# Substitutions in a minibinder against an archaeal PIN domain-containing protein

Target, a PIN domain-containing protein from Archaea: MSESRRREWLVIPDTNFLLVPGQFGVDIIDELHRILDVKFKVVVPNVVLDELNIIERKSWRRDLMAVKMAKKLAERFETVKIGRFGERPIDDHILDFAVKNERVIVCTNDKGLKKRLRERGIPVVHLRSKKILELEGMVE

Starting minibinder: QQDEADRLARQLQRELERRNARNPDDYYDVADEFFERRDLDADIWLRVYRSFLAIVERLEARRRRRQQ

All structures and binding outcomes described here were computed, and none was measured experimentally.

## Helices 2 and 3 around target M65 and M69

The first candidate carried D25→G/Y28→E in binder helix 2, where D25 had formed a salt bridge with target R61 and Y28 had rested against target R61, R62 and M65. It was predicted to bind far worse, and the starting design remained the template. No reliable bound arrangement emerged. The loss of a charge pair, an aromatic surface or helix stability could each have contributed.

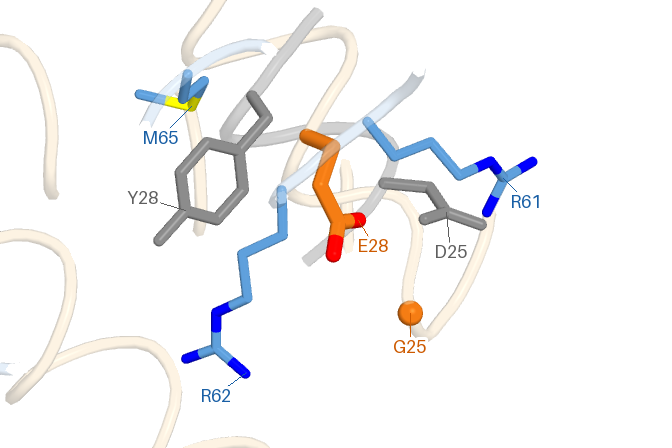
D25→G/Y28→E near target R61, R62 and M65, with old side chains in gray, new ones in orange and target residues in blue. Only one of the repeated predictions is pictured each time, with dashes for its possible hydrogen bonds; the description keeps to bonds found in a majority of the models.

In helix 3, Y49→L replaced a tyrosine that touched target G22, M65 and M69. The substitution was predicted to stabilize the complex and entered the template. Leucine kept the same partners, while binder D26, Y28 and L46 gained interactions with target R61, R62 and G25, respectively, and binder D32 lost contact with target M65. A compact aliphatic side chain may have let the helices settle better around the methionines.

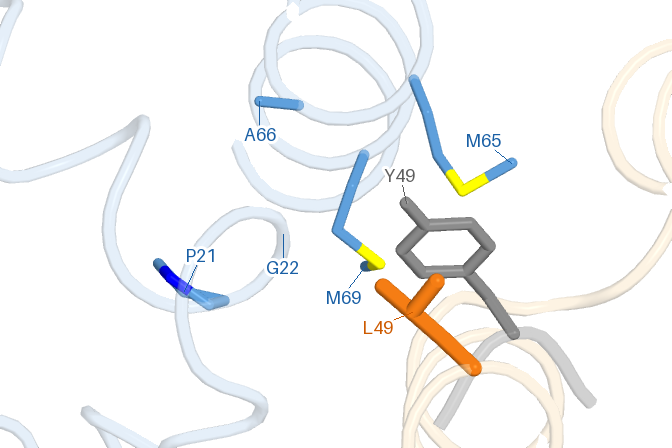
Y49→L beside target P21, G22, M65, A66 and M69.

R50→Y removed an arginine that lay against target G25 and hydrogen-bonded to its backbone. Predicted binding was far weaker, so the template was unchanged. The tyrosine spread over target P21, G25, V26, D27 and M69 and bonded to the V26 backbone, but binder D39 and L40 lost their bonds to target K72, and binder A42 left target L73. Accommodating the ring probably disturbed the start of helix 3 and the preceding loop.

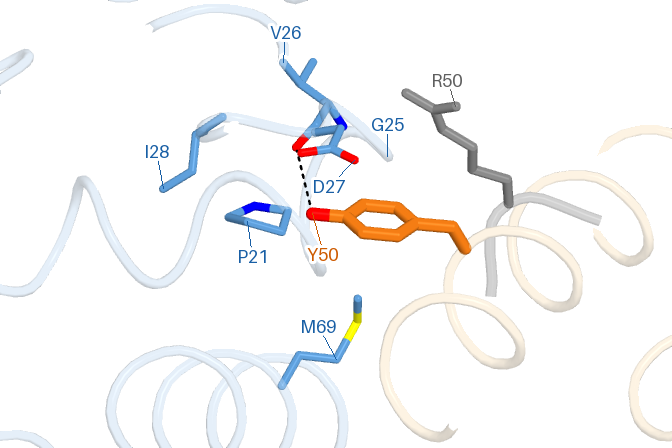
R50→Y with target P21, G25, V26, D27 and M69.

D32→N neutralized a helix 2 aspartate that formed a salt bridge with target K68. This candidate was predicted to bind better and became the template. The asparagine hydrogen-bonded to the backbone of target R61 and touched target M65, although the bonds from binder D26 to target R61 and from binder Y28 to target R62 disappeared. Unlike a carboxylate, an amide can donate a hydrogen bond, and it likely cost less to bury beside methionine.

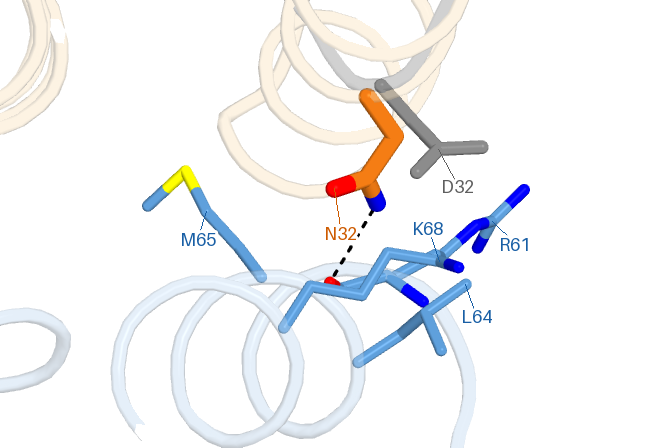
D32→N near target R61, L64, M65 and K68.

The next candidate combined W45→F/R47→A. Binder W45 had contacted target K68, M69 and K72, whereas R47 had no persistent partner on the target. Predicted binding was stronger, and both substitutions were carried forward. Phenylalanine reached the same residues, while the backbone hydrogen bond from binder L40 to target K72 was lost. The smaller ring may have fitted better between the lysines, but the contacts did not explain the gain, and neither substitution was tried alone.

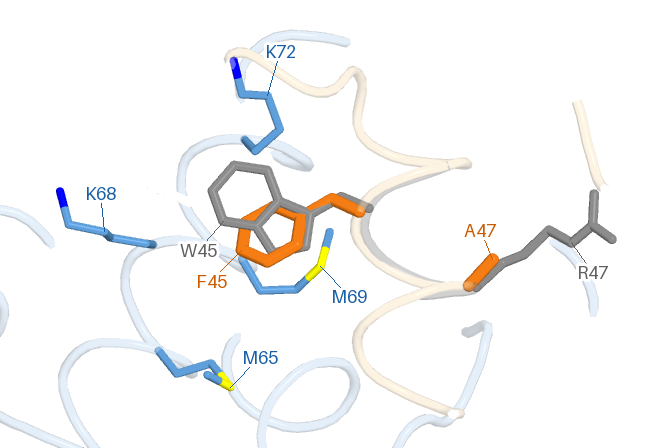
W45→F/R47→A with target M65, K68, M69 and K72.

## The target P21–D27 patch, the M65 helix and outlying binder sites

L46→F enlarged a side chain seated against target P21, G25, D27 and M69. Predicted binding was about the same, and the template kept leucine. The ring additionally reached target V26, and binder L40 regained its bond to target K72, but binder A42 lost target L73. These changes may have offset one another.

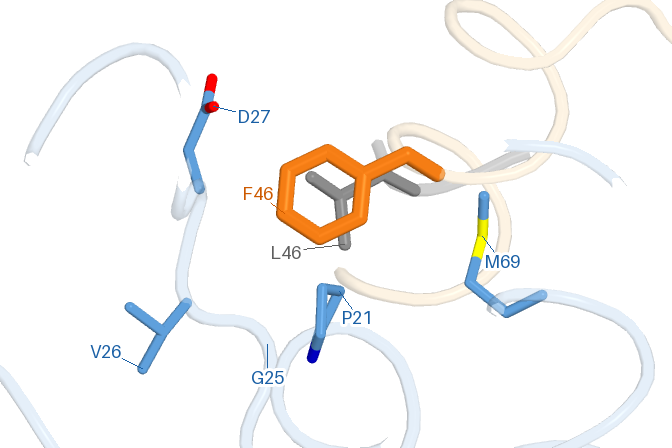
L46→F against target P21, G25, V26, D27 and M69.

R22→S/L49→M altered a loop arginine with no lasting target contact and the leucine facing target G22, M65 and M69. The pair was predicted to destabilize the complex and was dropped. Methionine retained those partners and S22 found none, so the contacts offered no explanation. The greater flexibility of methionine or an effect within the binder loop could have been responsible.

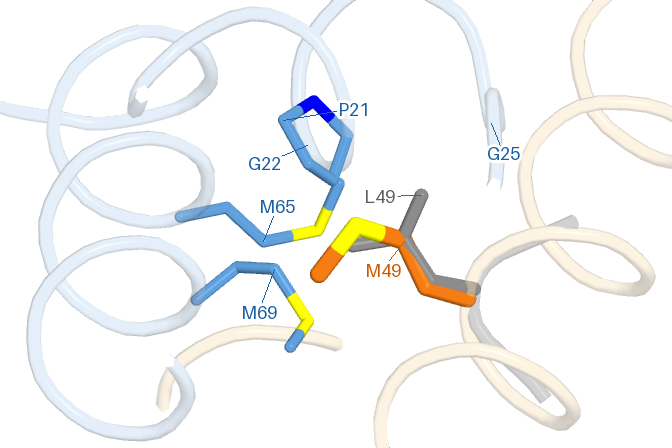
L49→M near target P21, G22, G25, M65 and M69.

N32→W replaced the amide that bonded to the target R61 backbone and touched target L64 and M65. The candidate was predicted to bind worse, so asparagine stayed. Tryptophan lay against target L64, M65 and K68 without that backbone bond, and binder E36 lost its salt bridge to K68. Added bulk apparently did not compensate for the lost polar interactions.

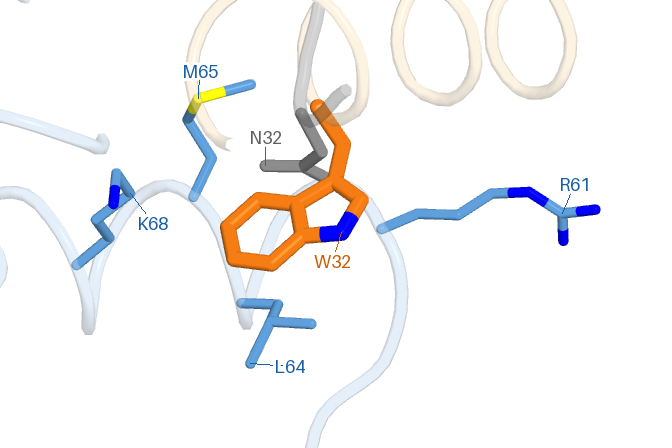
N32→W beside target R61, L64, M65 and K68.

In helix 1, Q2→R changed a glutamine that made no sustained contact with the target. The complex was predicted to be about as stable as before, and the substitution was not retained. Arginine found no partner either, presumably because it was too far from the interface.

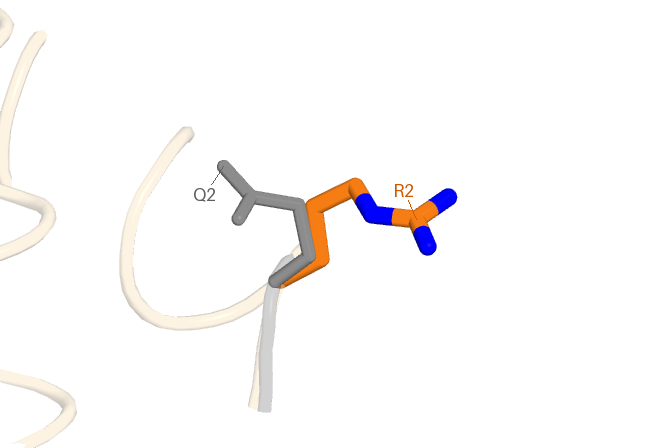
Q2→R, with no target residue close enough to be drawn.

F45→I/F52→I exchanged two rings in helix 3, with F45 facing target K68, M69 and K72 and F52 touching target M65. Weaker binding was predicted, and the template kept both phenylalanines. I45 still met M69 and K72 but no longer K68, and I52 had no persistent target contact. The shorter, β-branched side chains probably covered this surface less well, although their separate effects were unresolved.

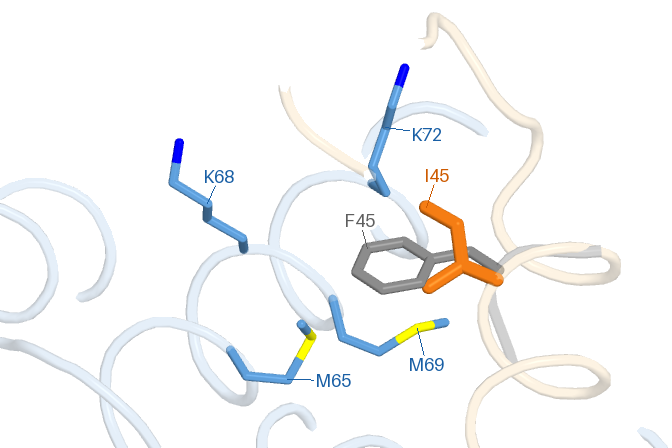
F45→I with target M65, K68, M69 and K72.

## Helix 3 and the target loop around G25

R50→Q substituted a neutral amide for the arginine that touched target G25 and bonded to its backbone. Predicted binding was essentially unchanged, and arginine remained in the template. Glutamine reproduced both interactions. Together with the tyrosine result, this suggested that a slender hydrogen-bond donor mattered more here than positive charge.

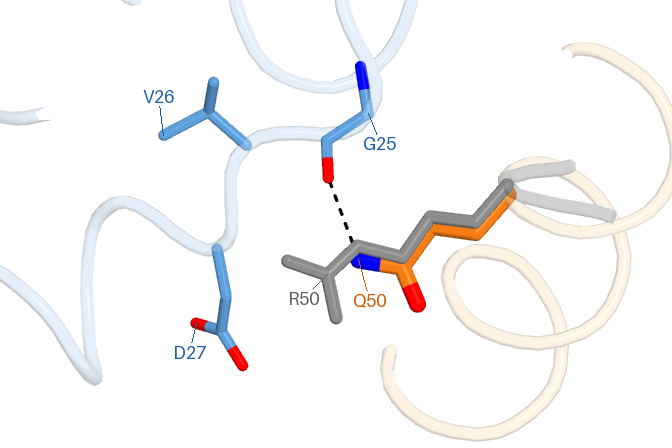
R50→Q near target G25, V26 and D27.

R66→E reversed a charge near the end of helix 3, where the arginine had no regular target partner. The candidate was predicted to bind about as well as the template and was set aside. Glutamate also stayed clear of the target, which likely explained the tolerance.

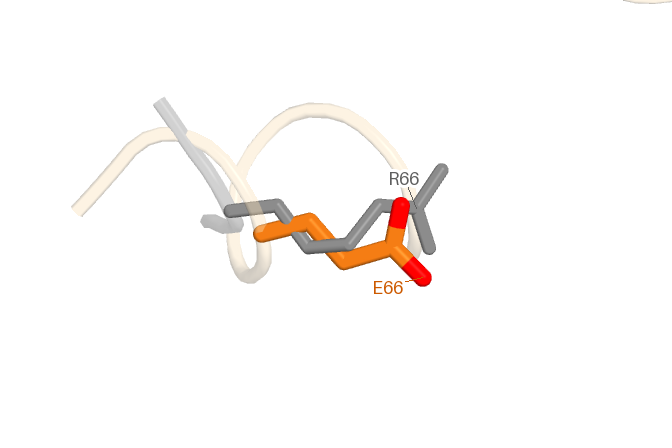
R66→E, with no target residue near enough to appear.

Y28→W/L46→W enlarged residues on both contacting helices. Y28 had met target R61, R62 and M65, and L46 had met target P21, G25, D27 and M69. The pair was predicted to destabilize the complex greatly and was discarded. Both tryptophans kept those partners, and W46 added target V26. Around target R61, however, binder D25 traded its salt bridge for a backbone hydrogen bond, binder D29 lost close packing, and binder D26 gained a salt bridge. The extra bulk may have shifted helix 2, but neither ring could be singled out.

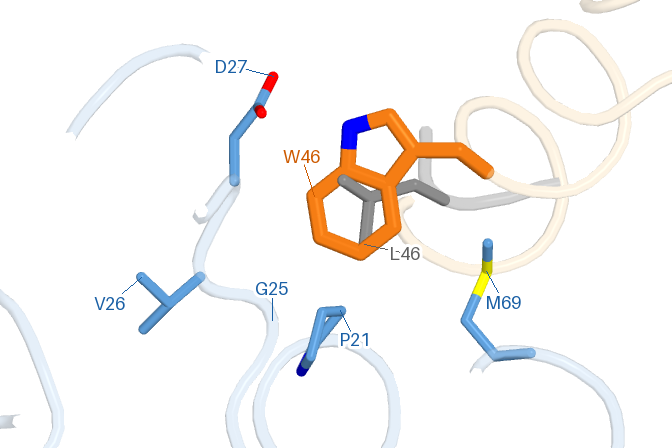
L46→W against target P21, G25, V26, D27 and M69.

L49→M/R50→E changed the leucine contacting target G22, M65 and M69 and the arginine bonded to target G25. Far weaker binding was predicted, leaving the template as it was. M49 no longer reached G22, E50 had no lasting target contact, and binder D39 and A42 lost their hold on the target K72–L73 region. Glutamate cannot donate the backbone hydrogen bond and may have been repelled by target D27, though the methionine could also have contributed.

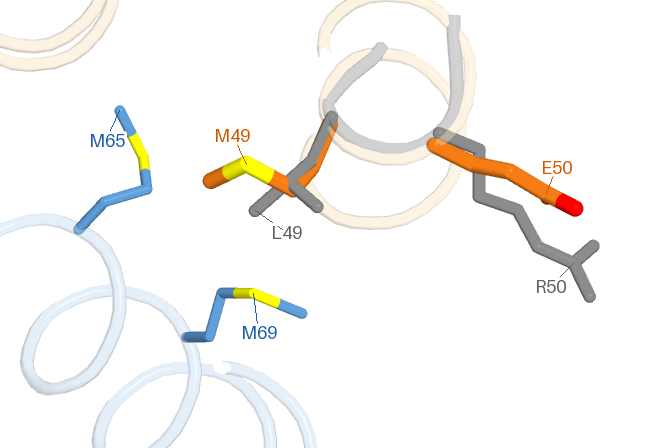
L49→M/R50→E near target M65 and M69, with the old binder superimposed on the new pose.

## The region facing target K68 to R76

E36→Q removed the charge from a helix 2 glutamate paired with target K68. No appreciable change in binding was predicted, and the template retained glutamate. Glutamine formed a hydrogen bond to the same lysine, which seemed an adequate replacement for the salt bridge.

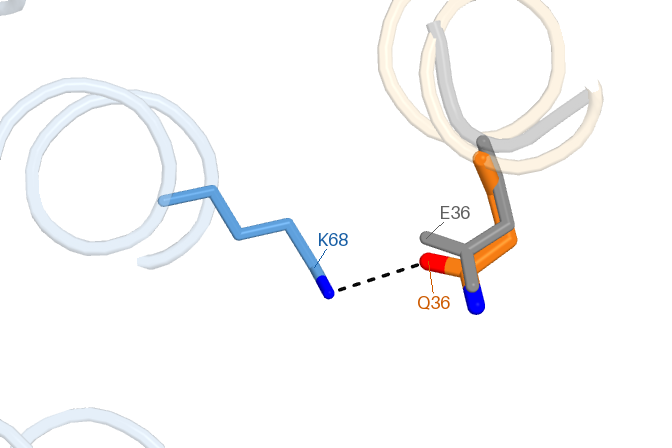
E36→Q beside target K68.

L40→V/L46→H replaced a loop leucine that only grazed target K72 and the leucine lying against target P21, G25, D27 and M69. This candidate was predicted to bind worse and was not adopted. The V40 backbone bonded to K72, and H46 kept leucine's partners while adding a hydrogen bond to the P21 backbone, but binder L53 lost target F24. Burying a polar ring may have cost more than the new bond returned, although an effect of valine was not excluded.

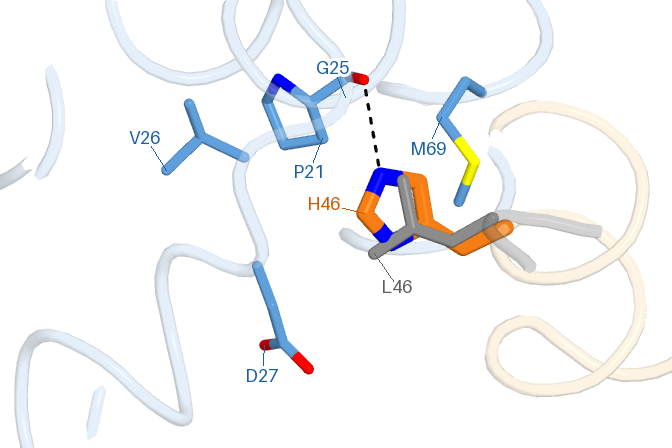
L46→H with target P21, G25, V26, D27 and M69.

A42→I/L46→P altered the early turns of helix 3, where A42 touched target K72 and L73 and L46 covered target P21, G25, D27 and M69. Predicted binding was much weaker, and neither substitution was kept. I42 contacted target M69, L73 and R76, P46 retained only M69, and binder F45 lost target K68. Proline probably distorted the helix while uncovering the patch, and the larger isoleucine may have added crowding.

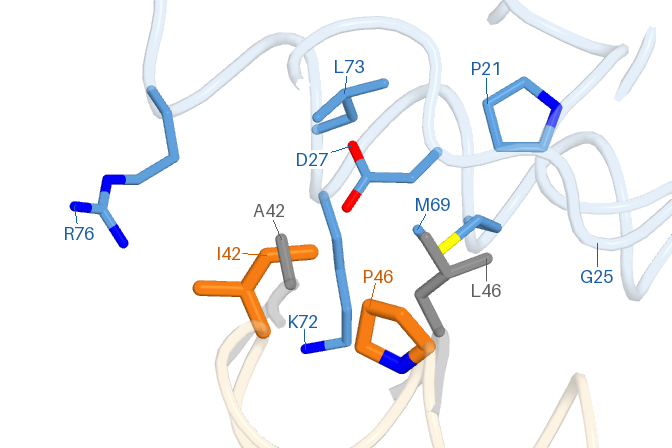
A42→I/L46→P near target P21, G25, D27, M69, K72, L73 and R76.

## The complete interface

The best design overall carried D32→N/W45→F/R47→A/Y49→L. It was predicted to bind far better than the starting design, and its interface was modelled with confidence.

Final minibinder: QQDEADRLARQLQRELERRNARNPDDYYDVANEFFERRDLDADIFLAVLRSFLAIVERLEARRRRRQQ

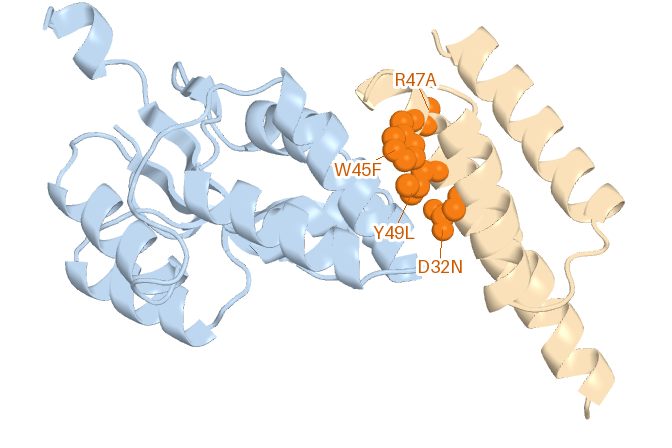
The whole final complex, with the target in pale blue, the binder in pale orange and side chains that differ from the start as orange spheres.

The predictions favored a hydrophobic core of moderate bulk over target M65 and M69, formed by binder Y28, F35, F45, L46, L49 and F52. Leucine was preferred to tyrosine at position 49, and leucine or phenylalanine served at 46. Phenylalanine appeared to suit position 45, although that evidence came only from paired substitutions.

Around this core, the predictions favored hydrogen-bond donors that reached the target backbone: asparagine at binder position 32 for target R61, and arginine or glutamine at 50 for target G25. Acidic binder residues met the target's basic side chains, with D25 and D29 pairing with R61, E36 with K68, D39 with K72 and D43 with R76. Glutamine did about as well at position 36, and charge changes at the remote positions 2 and 66 mattered little.

The clearest substitutions to avoid in the binder were tryptophan at 32 and tyrosine at 50, each of which weakened predicted binding on its own. Paired substitutions also argued against removing D25 and Y28 together, shortening both F45 and F52, and placing methionine at 49, glutamate at 50, or tryptophan, histidine or proline at 46.